# Fitting a nanobody to the acidic face of EYO12_01235

A surface crowded with carboxylates is awkward to bind. Its charged groups are well solvated, and a binder that displaces their water must supply hydrogen bonds or countercharges in return. The site on nucleoid-associated protein EYO12_01235, from Candidatus Saccharibacteria, poses this problem across a β-strand edge and the helices beside it.

Target sequence: MSKFDQAKMVMQMRKVQKQLAKTVVEVEAGEGAVKIQMTGEQKVKNVEIDPEKVDIENIGELEDWLKDAFRDAIKNSQAEAAEKMKPFLGGGGLGNLGL

Starting nanobody sequence: QVQLVESGGGLVQPGGSLRLSCAASGSDSRYRLRGWYRQAPGKQRELVAHIINKRNIKYADSVKGRFTISRDNAKNTVYLQMNSLKPEDTAVYYCNEGPRIRYRVNGEPVDGDPSWGQGTQVTVSS

Co-folded model of the target and the binder:
Amino acid sequence: MSKFDQAKMVMQMRKVQKQLAKTVVEVEAGEGAVKIQMTGEQKVKNVEIDPEKVDIENIGELEDWLKDAFRDAIKNSQAEAAEKMKPFLGGGGLGNLGL
Amino acid sequence: QVQLVESGGGLVQPGGSLRLSCAASGSDSRYRLRGWYRQAPGKQRELVAHIINKRNIKYADSVKGRFTISRDNAKNTVYLQMNSLKPEDTAVYYCNEGPRIRYRVNGEPVDGDPSWGQGTQVTVSS
């Protein structure tokens, strides 16, 4: 790989990293009772709970929804990062991202 | 993978009642959206009722006041009590379990697939 090709790849990867910072993954549990927004860099942007959809006599339900929502927000954010890096991997899988 | 098994269908006269059951196994089904859909011959599958908890239940307009959805989380089972049955209620009834999480990327939904049972026939005729 030439030095020109290396510099071009680095510039494209920096563009993708900036795009990931602006990417928003939103996950929803409990049909809108819990919503979490996370960036493509796994930074939490927002957590929203709709009190009209929460059964306060069963707080364990809300706790399970929050746990599932955070877990999946992280996974989906990681999947977005992997997908956007895919063109730089020469057709390889996630193992070629160095993640 | 959750497995859903419907039971309780059958042949009943107009005005009669049936109680459908849908047992879930193979994964944790607590606190998940559960629902009943139906499909009559030549028609598209349509929502009948769905439930998350006592604060979040929805019925199709055509069954309000006649059908009641309920759940027993200890048994991982959802029920549909169908009263005042009419010939137009004749259909295959399917239960489902919605995705654990729905998600969007930059505002665009990414599909989660619901899980479906095999269906149970309900026939209302004299």

All structures and outcomes here are model predictions, untested by experiment. Numbering runs sequentially along each chain and follows no antibody scheme.

In the starting design, the nanobody's CDR3 loop pairs backbone to backbone with target V24, E26 and E28, while CDR1 and CDR2 gather around target E31, E61 and W65. Each mutant is built on the best design so far, called the current lead, and compared with it.

## CDR3 between strand and helix

Predicted engagement of the target intensifies greatly in the Y103R mutant. The tyrosine in CDR3 rests against target V27 and N76. Arginine lies against V25 and N76, hydrogen-bonds to N76 and forms a salt bridge with D72. Binder R100 gives up its own bridge to D72, but a long side chain offering both charge and hydrogen bonds evidently suits this spot. Y103R is carried forward.

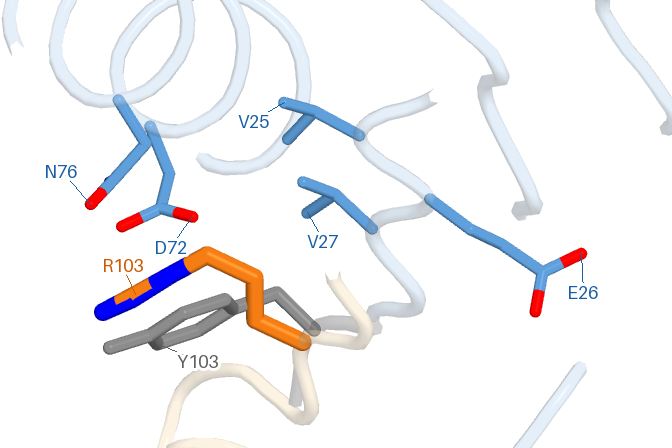
Y103R beside target V25, V27, D72 and N76, with the old side chain gray, the new one orange and target residues blue. In every panel, a dashed line is a polar contact in that particular model; some don't hold up in repeat predictions, and the text doesn't count them.

G98A/I101L/R104W is likely detrimental to binding, relative to the current lead. In CDR3, the new alanine grazes target E31, leucine trades contact with target A69 for A29, and tryptophan lies across target E26 and E28. Binder R100 stops packing against target D68. The loss cannot be assigned to any one replacement, and the set is dropped.

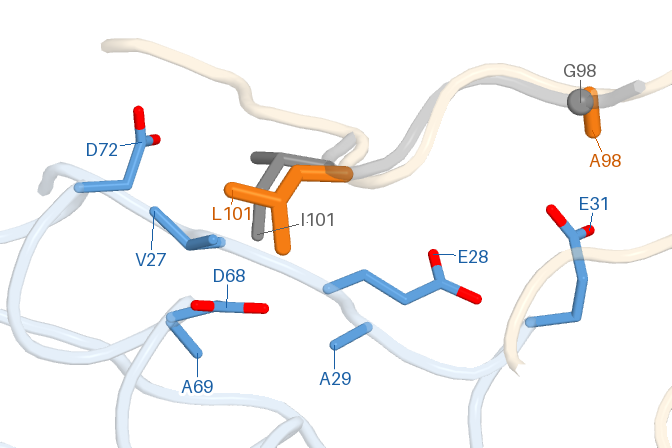
I101L and G98A with target V27, A29, E31, D68, A69 and D72.

R100H likely makes a poorer binder than the current lead. Histidine still touches target D68, but a hydrogen bond takes the place of arginine's salt bridge. Histidine is mostly uncharged at neutral pH, so the missing positive charge is a plausible cause. Arginine stays.

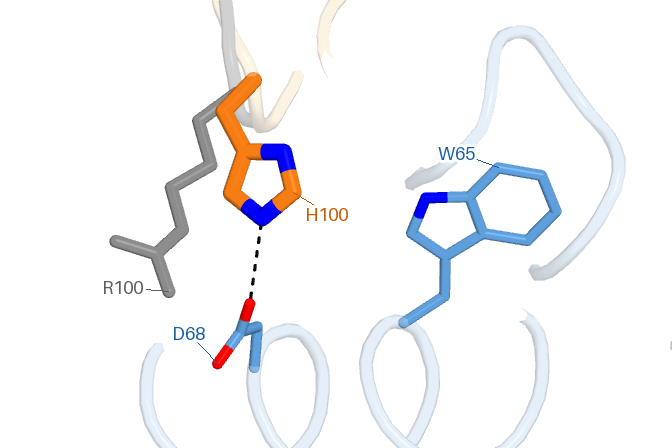
R100H near target W65 and D68.

Incorporating R103K is expected to reduce affinity sharply. Lysine lies against target V27 and N76, making neither the salt bridge to D72 nor the hydrogen bond to N76. Charge alone seems insufficient here: arginine's longer reach and flat guanidinium group probably matter too, and it is retained.

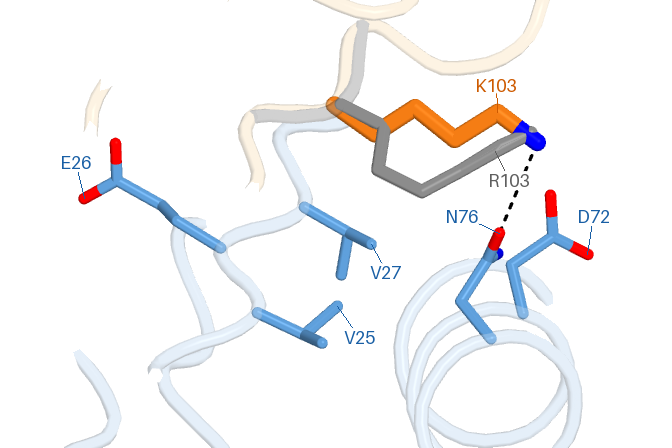
R103K among target V25, V27, D72 and N76.

## CDR1 and CDR2 around the target's W65

The Y31W mutant's affinity is estimated to be far lower than that of the current lead. Both CDR1 side chains pack against target E61, D64 and W65. Tryptophan adds a hydrogen bond to D64, but the backbone hydrogen bond from binder residue 31 to target W65 disappears. The larger ring may push the backbone out of position. It is not kept.

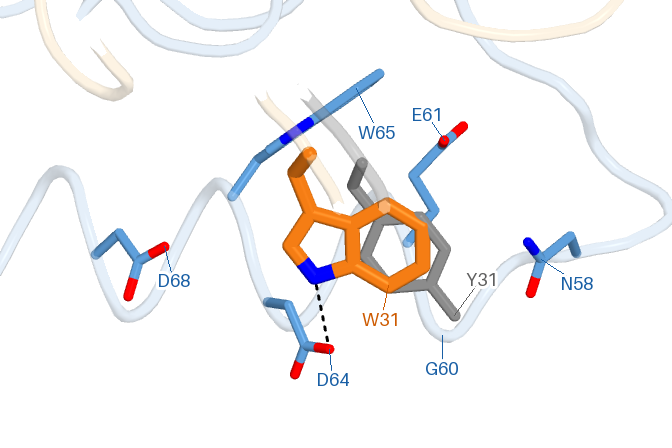
Y31W beside target E61, D64 and W65.

Modeling suggests that the binder gains affinity upon Y31G/N56T/I101L. Glycine surrenders the tyrosine's packing yet preserves the backbone hydrogen bond to target W65. In CDR2, threonine only brushes target K53, where asparagine also skims G30 and E31. Leucine adds target A29 to the isoleucine's contacts with V27, D68, A69 and D72. The credit cannot be divided, although an aromatic ring at position 31 is evidently dispensable. All three replacements enter the lead.

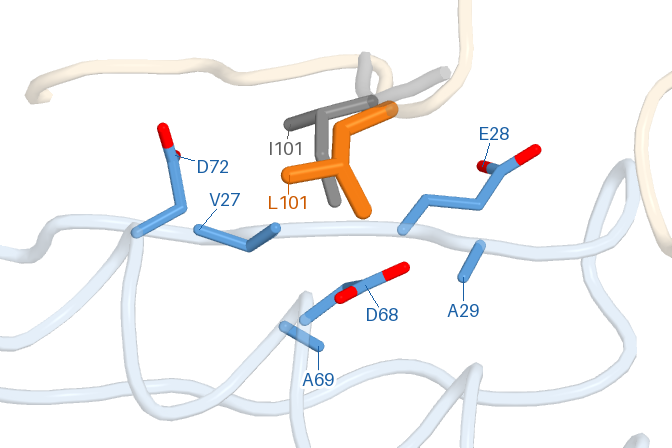
I101L among target V27, A29, D68, A69 and D72.

The I52L/P114D mutant is predicted to engage the target more strongly. Leucine in CDR2 keeps the isoleucine's contacts with target G30 and W65 but leaves E31, and CDR3 position 114 makes no lasting contact as either residue. Salt bridges from binder K54 to target D55 and from binder R55 to target E52 are lost, so the contacts do not explain the gain. Both replacements are carried forward.

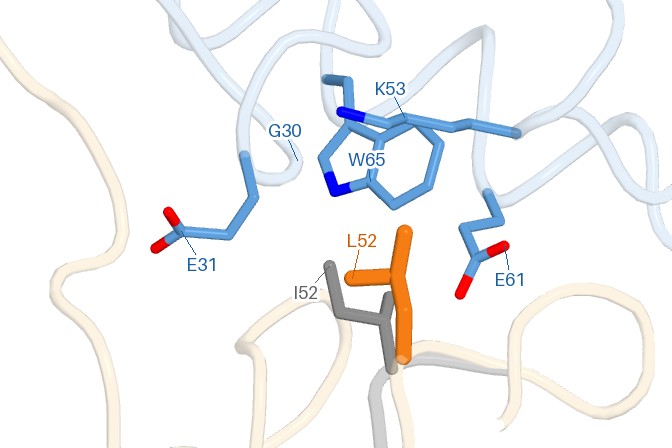
I52L with target G30, E31 and W65.

## The paired strand and its surroundings

G98A/R100K/R104W is likely neutral for binding. Alanine, like glycine, only grazes target E31, and lysine maintains the salt bridge to target D68. Tryptophan preserves the backbone hydrogen bond to target E26 and extends its packing to E28, while binder R103 slips off target V25. The lead is unchanged.

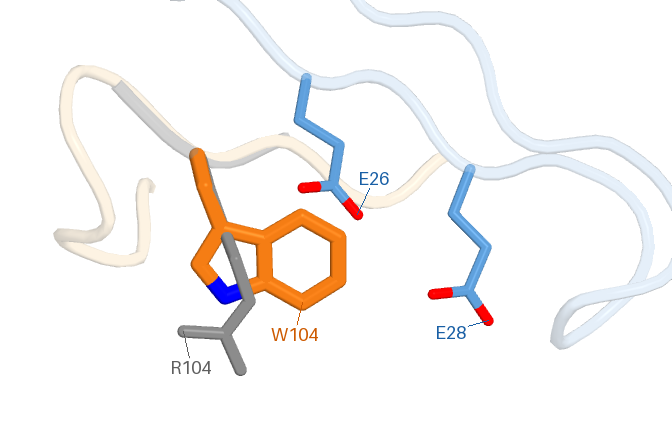
R104W over target E26 and E28.

G98A/R104W/G112E is likely on par with the current lead. Alanine and tryptophan sit as before, and position 112 in CDR3 has no steady partner on the target. Binder L101 loses target A69, and binder R103 loses V25 and its hydrogen bond to N76. These losses may offset the tryptophan's wider contact. The set is not adopted.

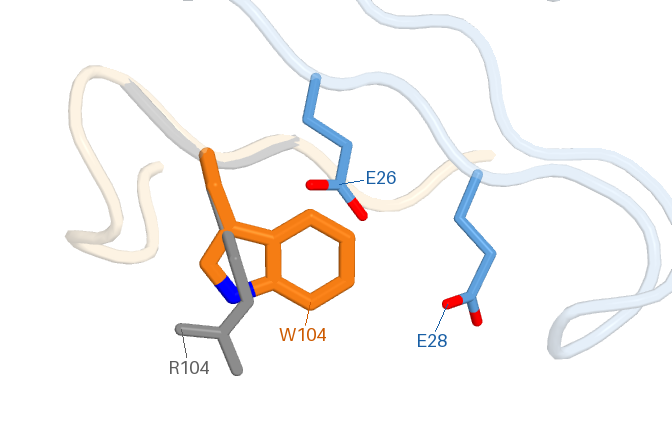
R104W beside target E26 and E28.

Incorporating P99N/L101K/R102K is expected to reduce affinity severely. No reliable bound arrangement emerges, so new contacts cannot be described. In the current lead, P99 skims target E31, L101 covers a patch including target V27, A29 and A69, and R102 forms a salt bridge with E31. A charge on that nonpolar patch could be costly, but either of the other replacements may also be responsible. All are discarded.

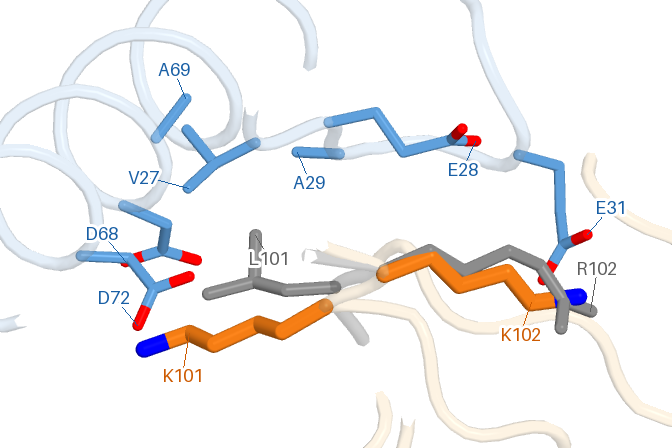
L101K and R102K with target V27, E28, A29, E31, D68, A69 and D72.

The R104W/G112E mutant's affinity is estimated to be close to that of the current lead. Tryptophan again spans target E26 and E28, and the new glutamate finds no partner. Binder R103 loses contact with target V25 and N76 but keeps its bridge to D72, which suggests that the bridge is its more important interaction. The lead stands.

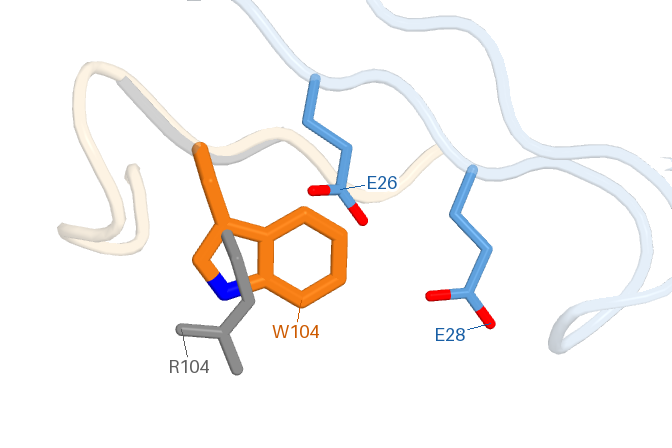
R104W against target E26 and E28.

Modeling suggests that the binder retains its affinity upon L33A/P109Y. Alanine in CDR1 still touches target E31, as leucine does, and CDR3 position 109 makes no stable contact before or after. With the interface little altered, neither replacement is taken up.

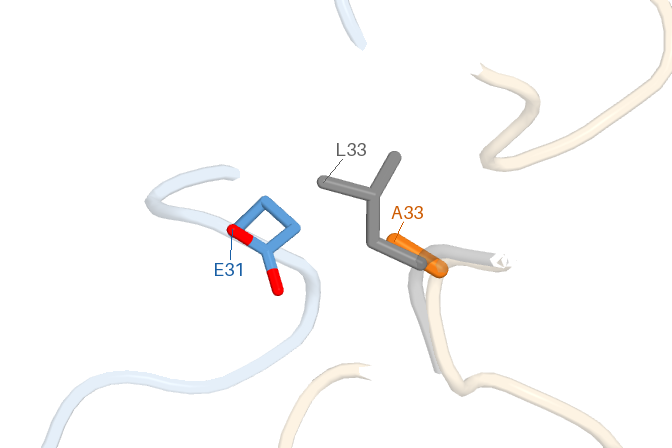
L33A next to target E31.

Predicted engagement persists essentially unchanged in the R100K mutant. This time lysine forms no steady salt bridge and only brushes target E28, A29, G30 and D68. Taken with the histidine result, this suggests that a positive charge near D68 matters more than a fixed pairing. The lead keeps arginine.

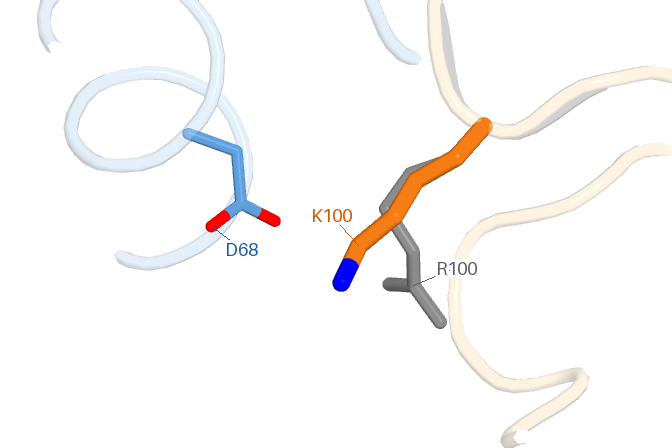
R100K near target D68.

R102N/N106Y is likely very detrimental to binding. Both positions keep their backbone pairing, with target E28 and V24 respectively. However, asparagine at 102 loses arginine's packing on E28 and salt bridge to target E31, and tyrosine at 106 loses the additional hydrogen bond to the V24 backbone. A new bridge from binder R104 to target E26 does not compensate. Either loss could dominate, and the pair is rejected.

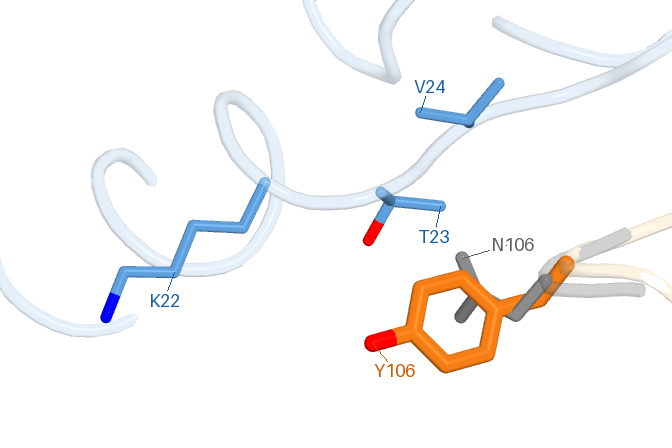
N106Y beside target K22, T23 and V24.

R104W/V110L/D113G likely binds about as well as the current lead. Tryptophan covers target E26 and E28, leucine makes a new, glancing contact with target N76, and position 113 has no lasting contact either way. Binder R103 again lets go of target V25 and N76, perhaps canceling any gain. The set is left out.

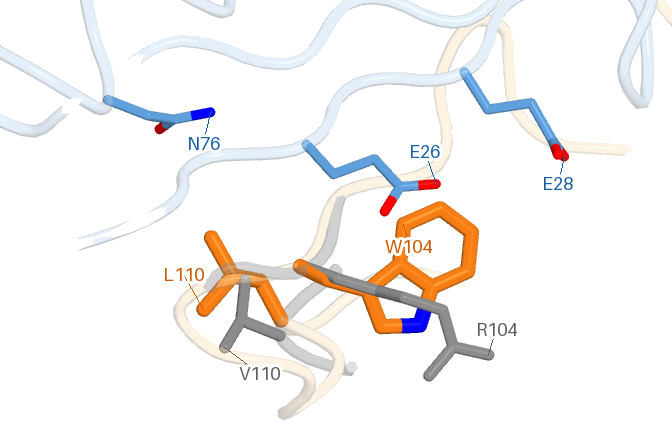
R104W and V110L with target E26, E28 and N76.

Incorporating L33A alone is not expected to alter affinity appreciably. Contact with target E31 survives the shorter side chain, implying that leucine's extra carbons contribute little. The lead remains as it is.

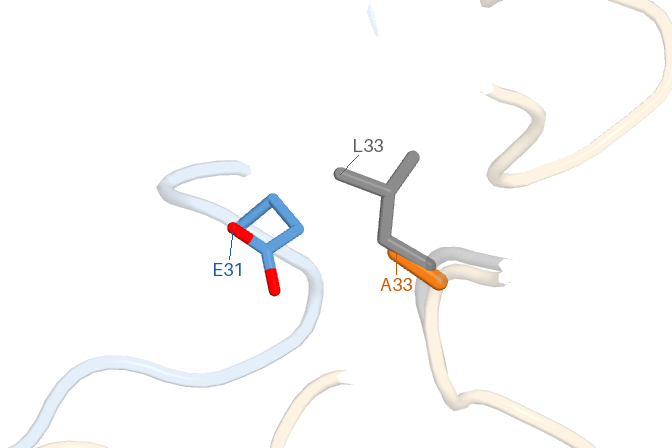
L33A beside target E31.

## CDR2 and the adjoining part of CDR3

The N53K mutant's affinity is estimated to be far below that of the current lead. The binder's asparagine hydrogen-bonds to target E61 and to the backbone of target K53. Lysine keeps the latter bond, packs on that target residue and forms a salt bridge with E61. Nearby, though, binder G31 and L52 both lose target W65, and binder R55 leaves target D55. The longer side chain apparently unsettles its neighbors at a cost the bridge cannot repay, so asparagine stays.

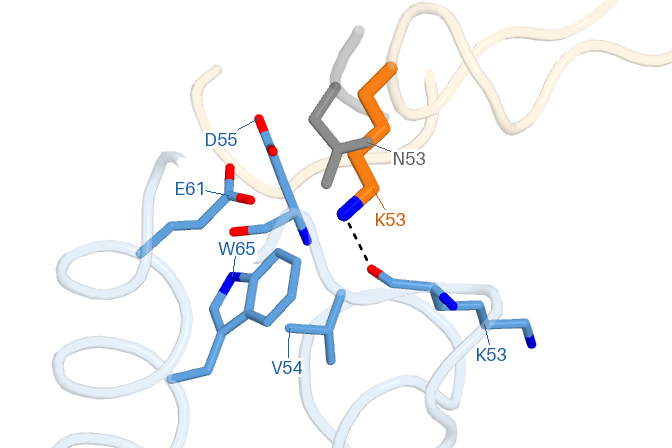
Binder N53K among target K53, D55, E61 and W65.

Modeling suggests that the binder loses much of its affinity upon L52I/L101I/R104N. Isoleucine at 52 regains target E31, isoleucine at 101 loses target A29, and asparagine keeps the backbone bond to target E26 without packing on it. Binder R30 gains a bridge to target D64, but binder D28 also approaches that like charge, and binder N53 loses its bond to the backbone of target K53. The causes cannot be separated, and the set is dropped.

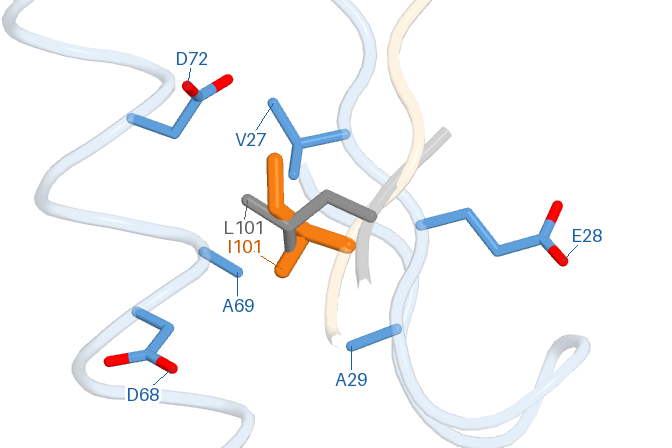
L101I with target V27, A29, D68, A69 and D72.

Predicted engagement wanes sharply in the P99D mutant. Proline only skims target E31 and aspartate makes no steady contact, so direct contacts explain little. Proline may hold CDR3 in shape, and a carboxylate may be repelled by the acidic surface. Proline is retained.

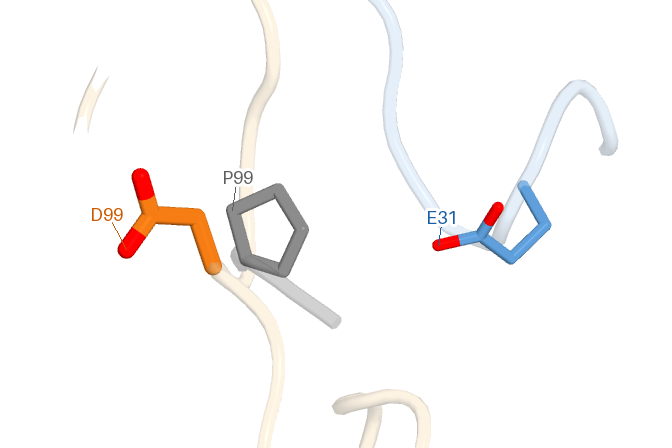
P99D near target E31.

## What the target asks of a binder

The best design overall carries Y31G/I52L/N56T/I101L/Y103R/P114D. Its interface is modeled with confidence, and it is predicted to bind far better than the starting nanobody.

Its sequence is: QVQLVESGGGLVQPGGSLRLSCAASGSDSRGRLRGWYRQAPGKQRELVAHILNKRTIKYADSVKGRFTISRDNAKNTVYLQMNSLKPEDTAVYYCNEGPRLRRRVNGEPVDGDDSWGQGTQVTVSS

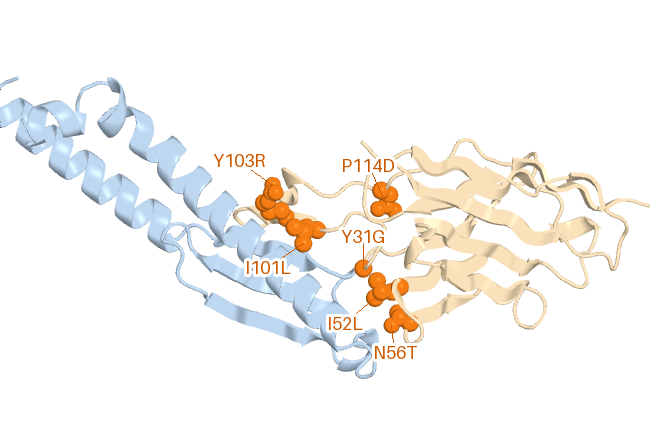
The whole final complex, with the target pale blue, the binder pale orange and side chains that differ from the start as orange spheres.

The predictions favor a CDR3 whose backbone at 102, 104 and 106 pairs with target E28, E26 and V24. The clearest side-chain preference is arginine at 103, reaching target D72, followed by a positive residue at 100, near target D68. Leucine at 101 fits the patch around target V27, A29 and A69. Arginine at 102, bridging to target E31, and asparagine at 106 also appear worth keeping, although neither is changed in isolation.

In CDR1 and CDR2, the models favor a residue 31 that preserves the backbone bond to target W65, leucine at 52 against that same ring, and a compact asparagine at 53 for target E61. Position 33 tolerates alanine, and 104 accepts tryptophan without evident gain.

The predictions argue against tryptophan at 31, aspartate in place of proline at 99, histidine at 100, and lysine at 53 or 103. Even on this acidic target, a positive charge seems to help only where the side chain fits without disturbing the contacts around it.